The target is a tyrosine-type recombinase/integrase from Rhodococcus, of a family that cuts and rejoins DNA. Its binding site spans helices and loops, mixing hydrophobic patches with basic side chains.

Target sequence: MNLNELLERAGQQRELRDSTVASYKKFLSRIGVIDDTMSKEELELLLLDIQNINTRRSTAVAIRAVLGIKVKVPQGIPRRYVLPTENELRFALMQCKYETRGLLMMYGGLRLGEACAVTAKQLNGDRLMVDRQVLEFRQDGTNIVRLSPVKAGTGTVVVPEFLLPRIDALDSTDIPGHVRAAFHHWGRRHCIKLNPASLRHWHATWLLNRGVNIVAVSKQLRHSDPAITMRAYIDTNDDDIRKAFGSM

Starting minibinder, 63 residues: QRLRLDDPDSIVFIGFLLALDDEEFDRFLARIDPDYEPEFDVDFDAEDDFDDDDFEFFRKFFR

Predicted structure:
């Protein structure tokens, strides 16, 4: 019995709301459940790969409701750290109104406020000037939005060629809170961790896996903490960052 | 210096550290290293995009 058939059966038998059935589908899909062929022991191992204990518990509820299997929620540390894949992030971002802001974080390493401040005017060739950010804060019950200089790390970043026409189409800024909320919404719907930190984490890890030296990655992310730089040995070279983009 | 670029877990951890901003870095290190002196006032109640499970997984890289 495939996952959709199991979900339809569970929704009917338990009189579940459509939103509950959708949540169960997301939790089960996240761990790779496609039918009812997995054993209790296999399901318990998949749960251990979920980093958040509350998400493990929610997934165990979905397994019982949809598969009829009562699993123990493992309490151990995950055996490996799992970032969303490039395809998972891209697929979720395609649904999002703020896709280009996400791509700027994912491929340019920009912070949320920095990504929200980007327009075509910051682009020169394949180099994007990062000199400003959108700040958002509450004052006396009013939400204040202000375009401001970056807190630290003014500079340029190299962006991949496919992103250039998307940046060139940007003619106004966006509000960071709206972007973060949209990422949270679509991340939940795709059962992945989609937020500014996970996009920047993916970007740094992606560059490291492609052989970009740690100092060059640090410069790409405009990290100001010298402790990170001092933990790595490596000559800095902008060409290393360009090489990572060239194999896309 | 104990982080190896040929170790997938070390690479993921280096990527995690590089992705933190200065305040997030201080909050994370203040939680995991009792000898770390943060440069900012640490607000442990501040909302972060990282969670307790990220913290526990990466603890293995500290003495």

Binder helix 1 lies against target H201, L208 and I214, while binder aspartates pair with target R180 and K193. All structures and binding effects here, however plausible, are computed rather than measured. Each candidate makes swaps in the parent, the best design so far, and is compared with it.

## Candidate 1: I14V and A19L

Put simply, I14V and A19L are predicted to make the binder stick less tightly. In the parent, I14 rests on target L208 and I214, and A19 fits against target R200 and H201. The candidate has no reliable pose, so neither swap can be singled out.

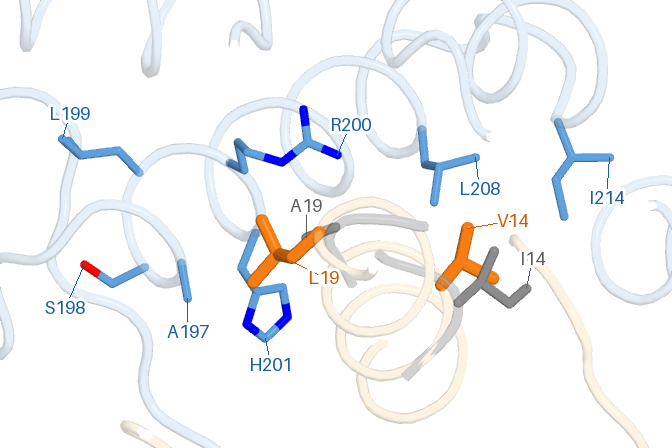
I14V and A19L overlaid on the parent's pose, with old side chains gray, new ones orange, and target residues, including R200, H201 and L208, blue. The close-ups each come from a single predicted structure, whose polar contacts are dashed; the discussion ignores those that don't recur across predictions.

## Candidate 2: I11L and F16V

The I11L/F16V form is predicted to grip the target less tightly. The parent's I11 meets target L208, and its F16 meets target H201. The new placement is uncertain, but both replacements are hydrophobic, suggesting that shape matters too.

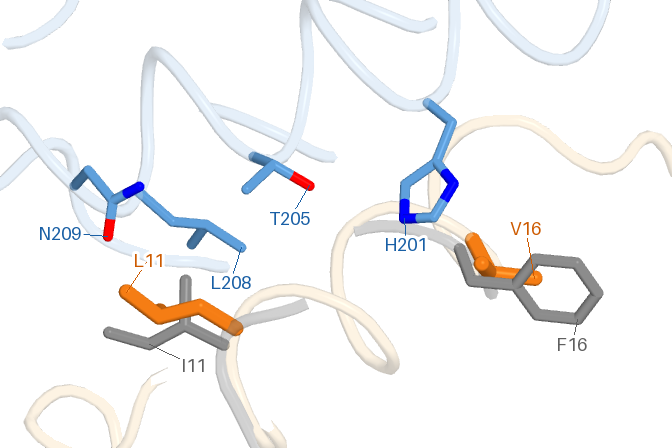
I11L and F16V on the parent's pose, near target H201 and L208.

## Candidate 3: I11S and F16Y

With I11S and F16Y, the modelled interaction is severely undermined. No dependable pose emerges. Serine may forfeit the hydrophobic contact with target L208, or tyrosine's hydroxyl may fit poorly near target H201.

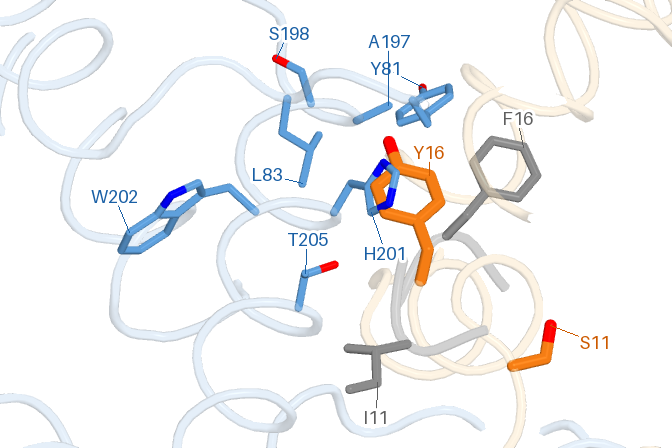
I11S and F16Y on the parent's pose, near target Y81, H201 and T205.

## Candidate 4: F55L

F55L is expected to make the binder stick far less tightly. The parent's F55, in helix 3, has no lasting target contact, and the candidate cannot be placed reliably, so contacts leave this loss unexplained.

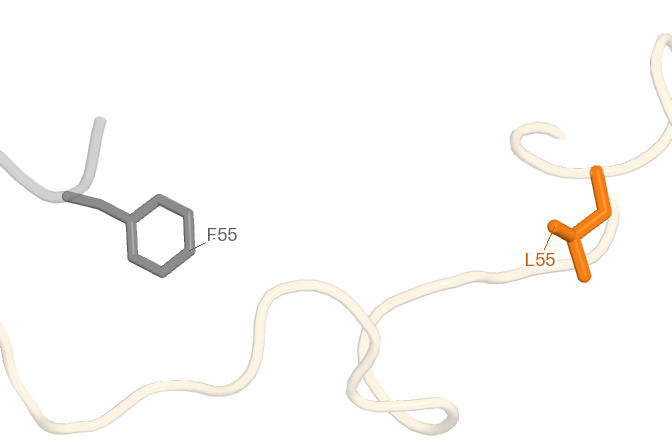
F55L on the parent's pose, with no target residue close enough to draw.

## Candidate 5: Q1L and F44L

The Q1L/F44L form is predicted to grip more tightly. Neither loop position engaged the target steadily before. Now binder L44 nestles against target Y24, F27, S58 and V61, while binder L1 grazes target R231 and Y233.

Leucine's fit in that largely hydrophobic patch plausibly helps, though neither swap is tested alone. Both carry forward in the new parent.

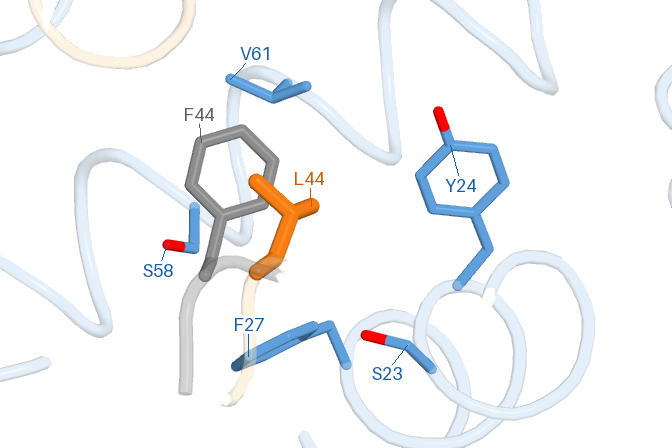
F44L near target Y24, F27, S58 and V61, with the old binder overlaid on the new pose.

## Candidate 6: F55L

Due to F55L, the computed interaction is undermined. In this parent, F55 leans on target I53 and R57. Leucine keeps neither contact, the pose shifts, and binder R31 loses its contacts with target R57 and S58. The broad ring may provide support that leucine cannot.

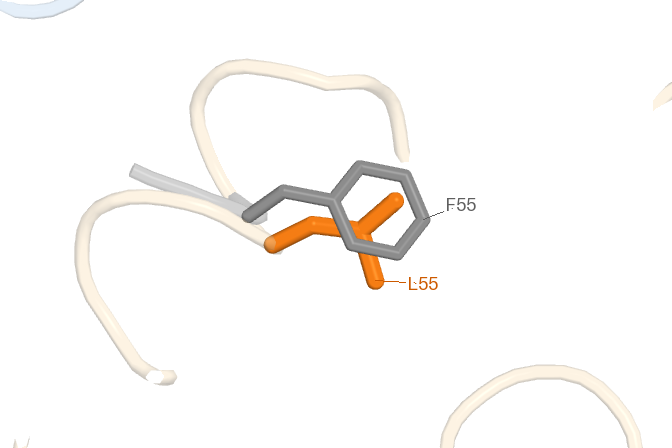
F55L with the old binder overlaid on the new pose and no target residue close enough to draw.

## Candidate 7: L20V and I32L

In short, L20V and I32L are predicted to loosen the binder's hold. Loop position 20 only skims target H223 before and after, while position 32 in helix 2 loses a faint contact with target R57. Such small local changes do not clearly explain the decline.

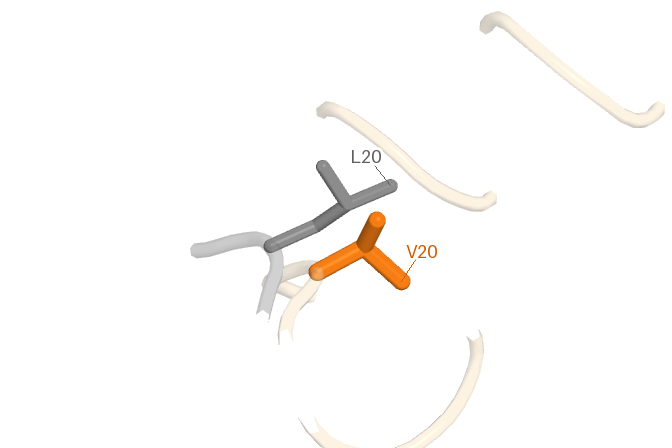
L20V, with no target residue close enough to draw.

## Candidate 8: I11N and G15M

The I11N/G15M form has a far weaker predicted grip. In the parent, I11 contacts target L208, and G15 lies just within reach of target H201, A204, T205 and L208. The candidate's pose is unresolved, but asparagine may be too polar, or methionine may crowd the closely spaced helices.

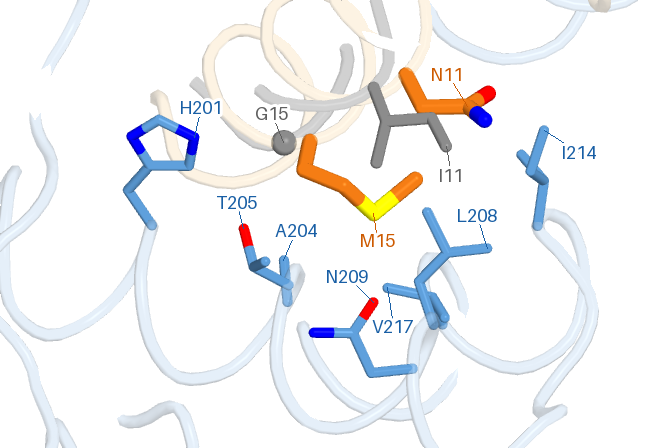
I11N and G15M near target H201, A204, T205 and L208.

## Candidate 9: F25D and R59Q

With F25D and R59Q, the modelled interaction is reinforced. Position 25 in helix 2 trades packing against target R231 for a hydrogen bond to target H223. In helix 3, binder R59 sat near another positive charge, target R57. Neutral glutamine instead hydrogen-bonds to that arginine and still touches target Q75.

Relief of repulsion is a reasonable inference, although either swap could contribute. This candidate becomes the parent.

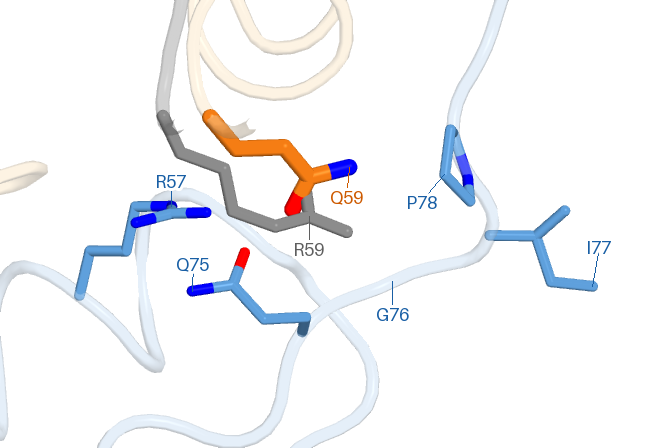
R59Q near target R57, Q75 and G76.

## Candidate 10: E39I and E56W

Put simply, E39I and E56W are expected to make the binder stick far less tightly. The parent's loop residue E39 has no steady partner, whereas its E56 in helix 3 lies against target I53 and R79. Bulky tryptophan may suit that partly basic spot poorly, but there is no trustworthy pose to confirm it.

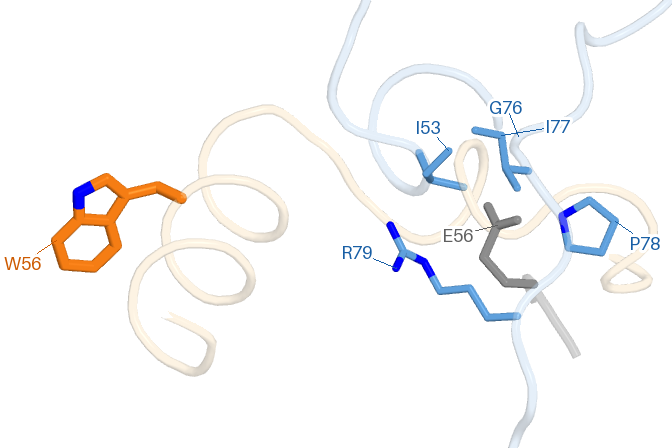
E56W on the parent's pose, near target I53 and R79.

## Candidate 11: Q59G

The Q59G form is predicted to grip much less tightly. Glycine removes the side chain that bonds to target R57 and touches target Q75, and it also tends to destabilize helices. With the placement uncertain, either effect could be responsible.

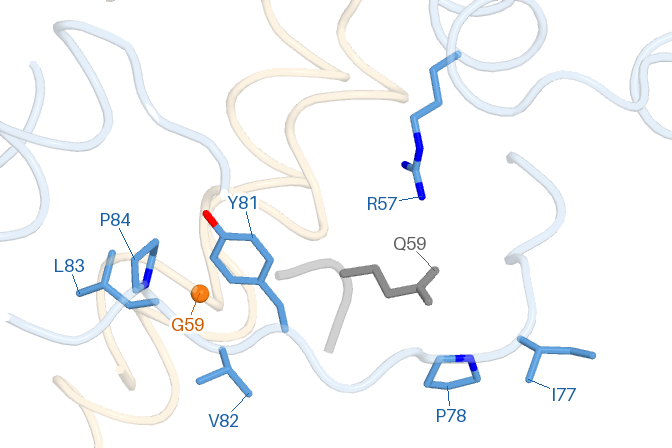
Q59G on the parent's pose, near target R57, I77 and P78.

## Candidate 12: G15R and Q59N

With G15R and Q59N, the computed interaction is badly undermined. No convincing pose results. Arginine may be too large for the gap beside target H201 and A204, while asparagine, one carbon shorter than glutamine, may fall short of target R57.

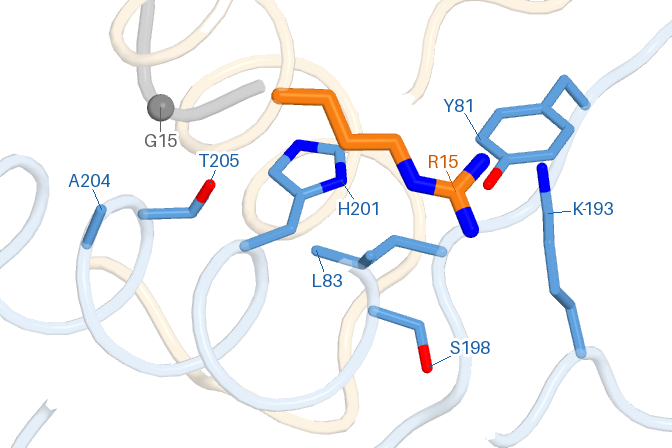
G15R on the parent's pose, near target H201, A204 and T205.

## Candidate 13: D25R

D25R is predicted to make the binder stick more tightly. Both side chains hydrogen-bond to target H223, so that bond alone does not explain the gain. Elsewhere, binder V42 gains a backbone bond to target Y24 and binder L44 reaches target A62, though binder D22 loses its bond to target S224.

Arginine's longer reach may let the binder settle differently. The swap joins the parent.

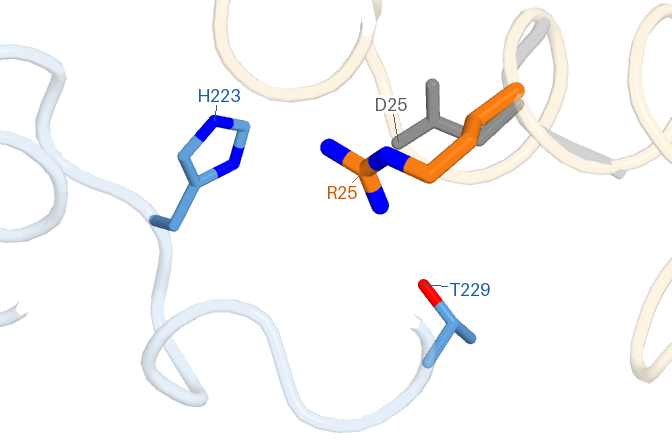
D25R near target H223 and T229.

## Candidate 14: A30L and D53S

The A30L/D53S form has a weaker predicted grip. Position 30 in helix 2 keeps its contact with target V61 and its backbone bond to target R64. In helix 3, binder D53 formed a salt bridge with target R79, whereas serine merely brushes target Y81 and K193. The lost charge pair is a plausible cause, though the swaps are not separated.

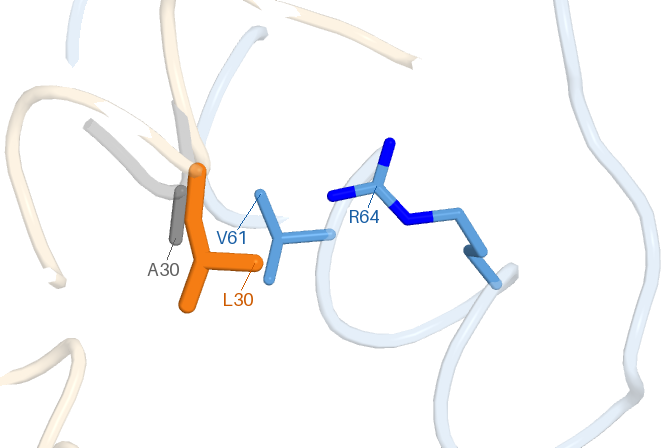
A30L near target V61 and R64.

## Candidate 15: D35F and D41I

Due to D35F and D41I, the modelled interaction is undermined. At loop position 35, a salt bridge with target K70 gives way to simple packing. Binder D41 paired with target R17 and hydrogen-bonded to target T20, but isoleucine only grazes them. These polar partners appear to prefer carboxylates to hydrophobic groups.

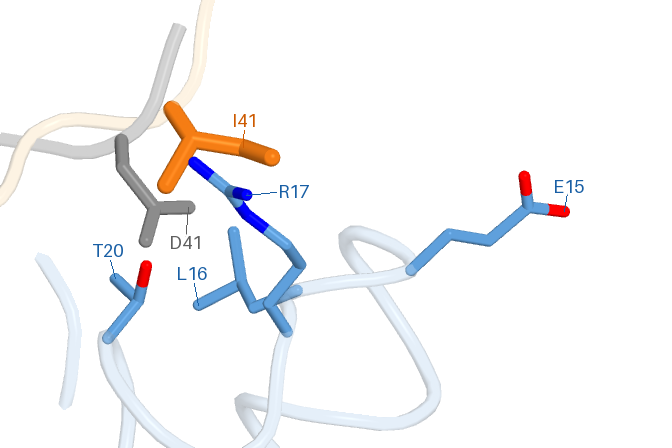
D41I near target L16, R17 and T20.

## Candidate 16: A19D and E39D

Put simply, A19D and E39D are predicted to make the binder stick far less tightly. Position 19 gains a salt bridge with target R200 but loses its backbone bond to that residue and its packing against target H201. Position 39 remains peripheral, near target R14. A new charge pair may not repay the cost of stripping water from aspartate in a snug site.

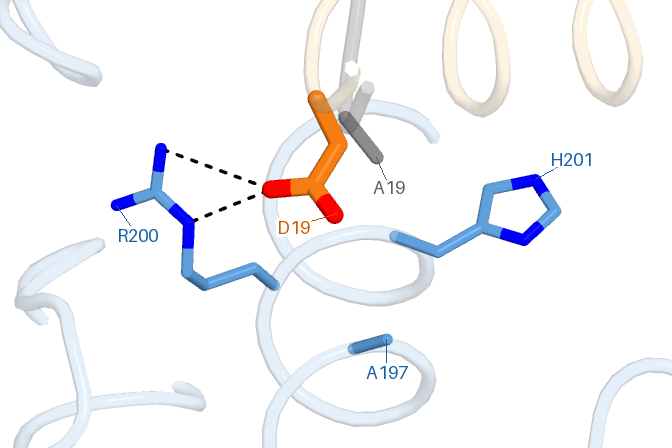
A19D near target A197, R200 and H201.

## What this target wants

Candidate 13 is the best design overall, with far stronger predicted binding than the start. It carries Q1L, F44L, R59Q and F25R, the last by way of aspartate.

Final sequence: LRLRLDDPDSIVFIGFLLALDDEERDRFLARIDPDYEPEFDVDLDAEDDFDDDDFEFFQKFFR

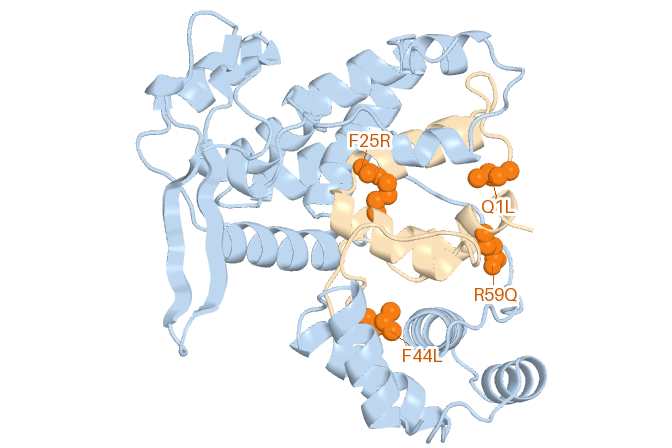
The final complex, with the target pale blue, the binder pale orange and side chains that differ from the start as orange spheres.

The predictions favor a closely fitted hydrophobic face on binder helix 1, with I11, I14 and F16 against target L208, I214 and H201, and small residues at binder positions 15 and 19. They also favor designs with leucine at 44, in the patch around target Y24 and F27, and phenylalanine at 55, beside target R57.

Among polar contacts, they favor arginine at 25 for target H223, glutamine at 59 for target R57, and aspartates at 35, 41 and 53 for target K70, R17 and R79. They argue against bulk or charge at 15 and 19, polar residues at 11, shortening 59, and removing acids that face basic partners. Since most swaps come in pairs, the firmest lessons are those tested singly, at positions 25, 55 and 59.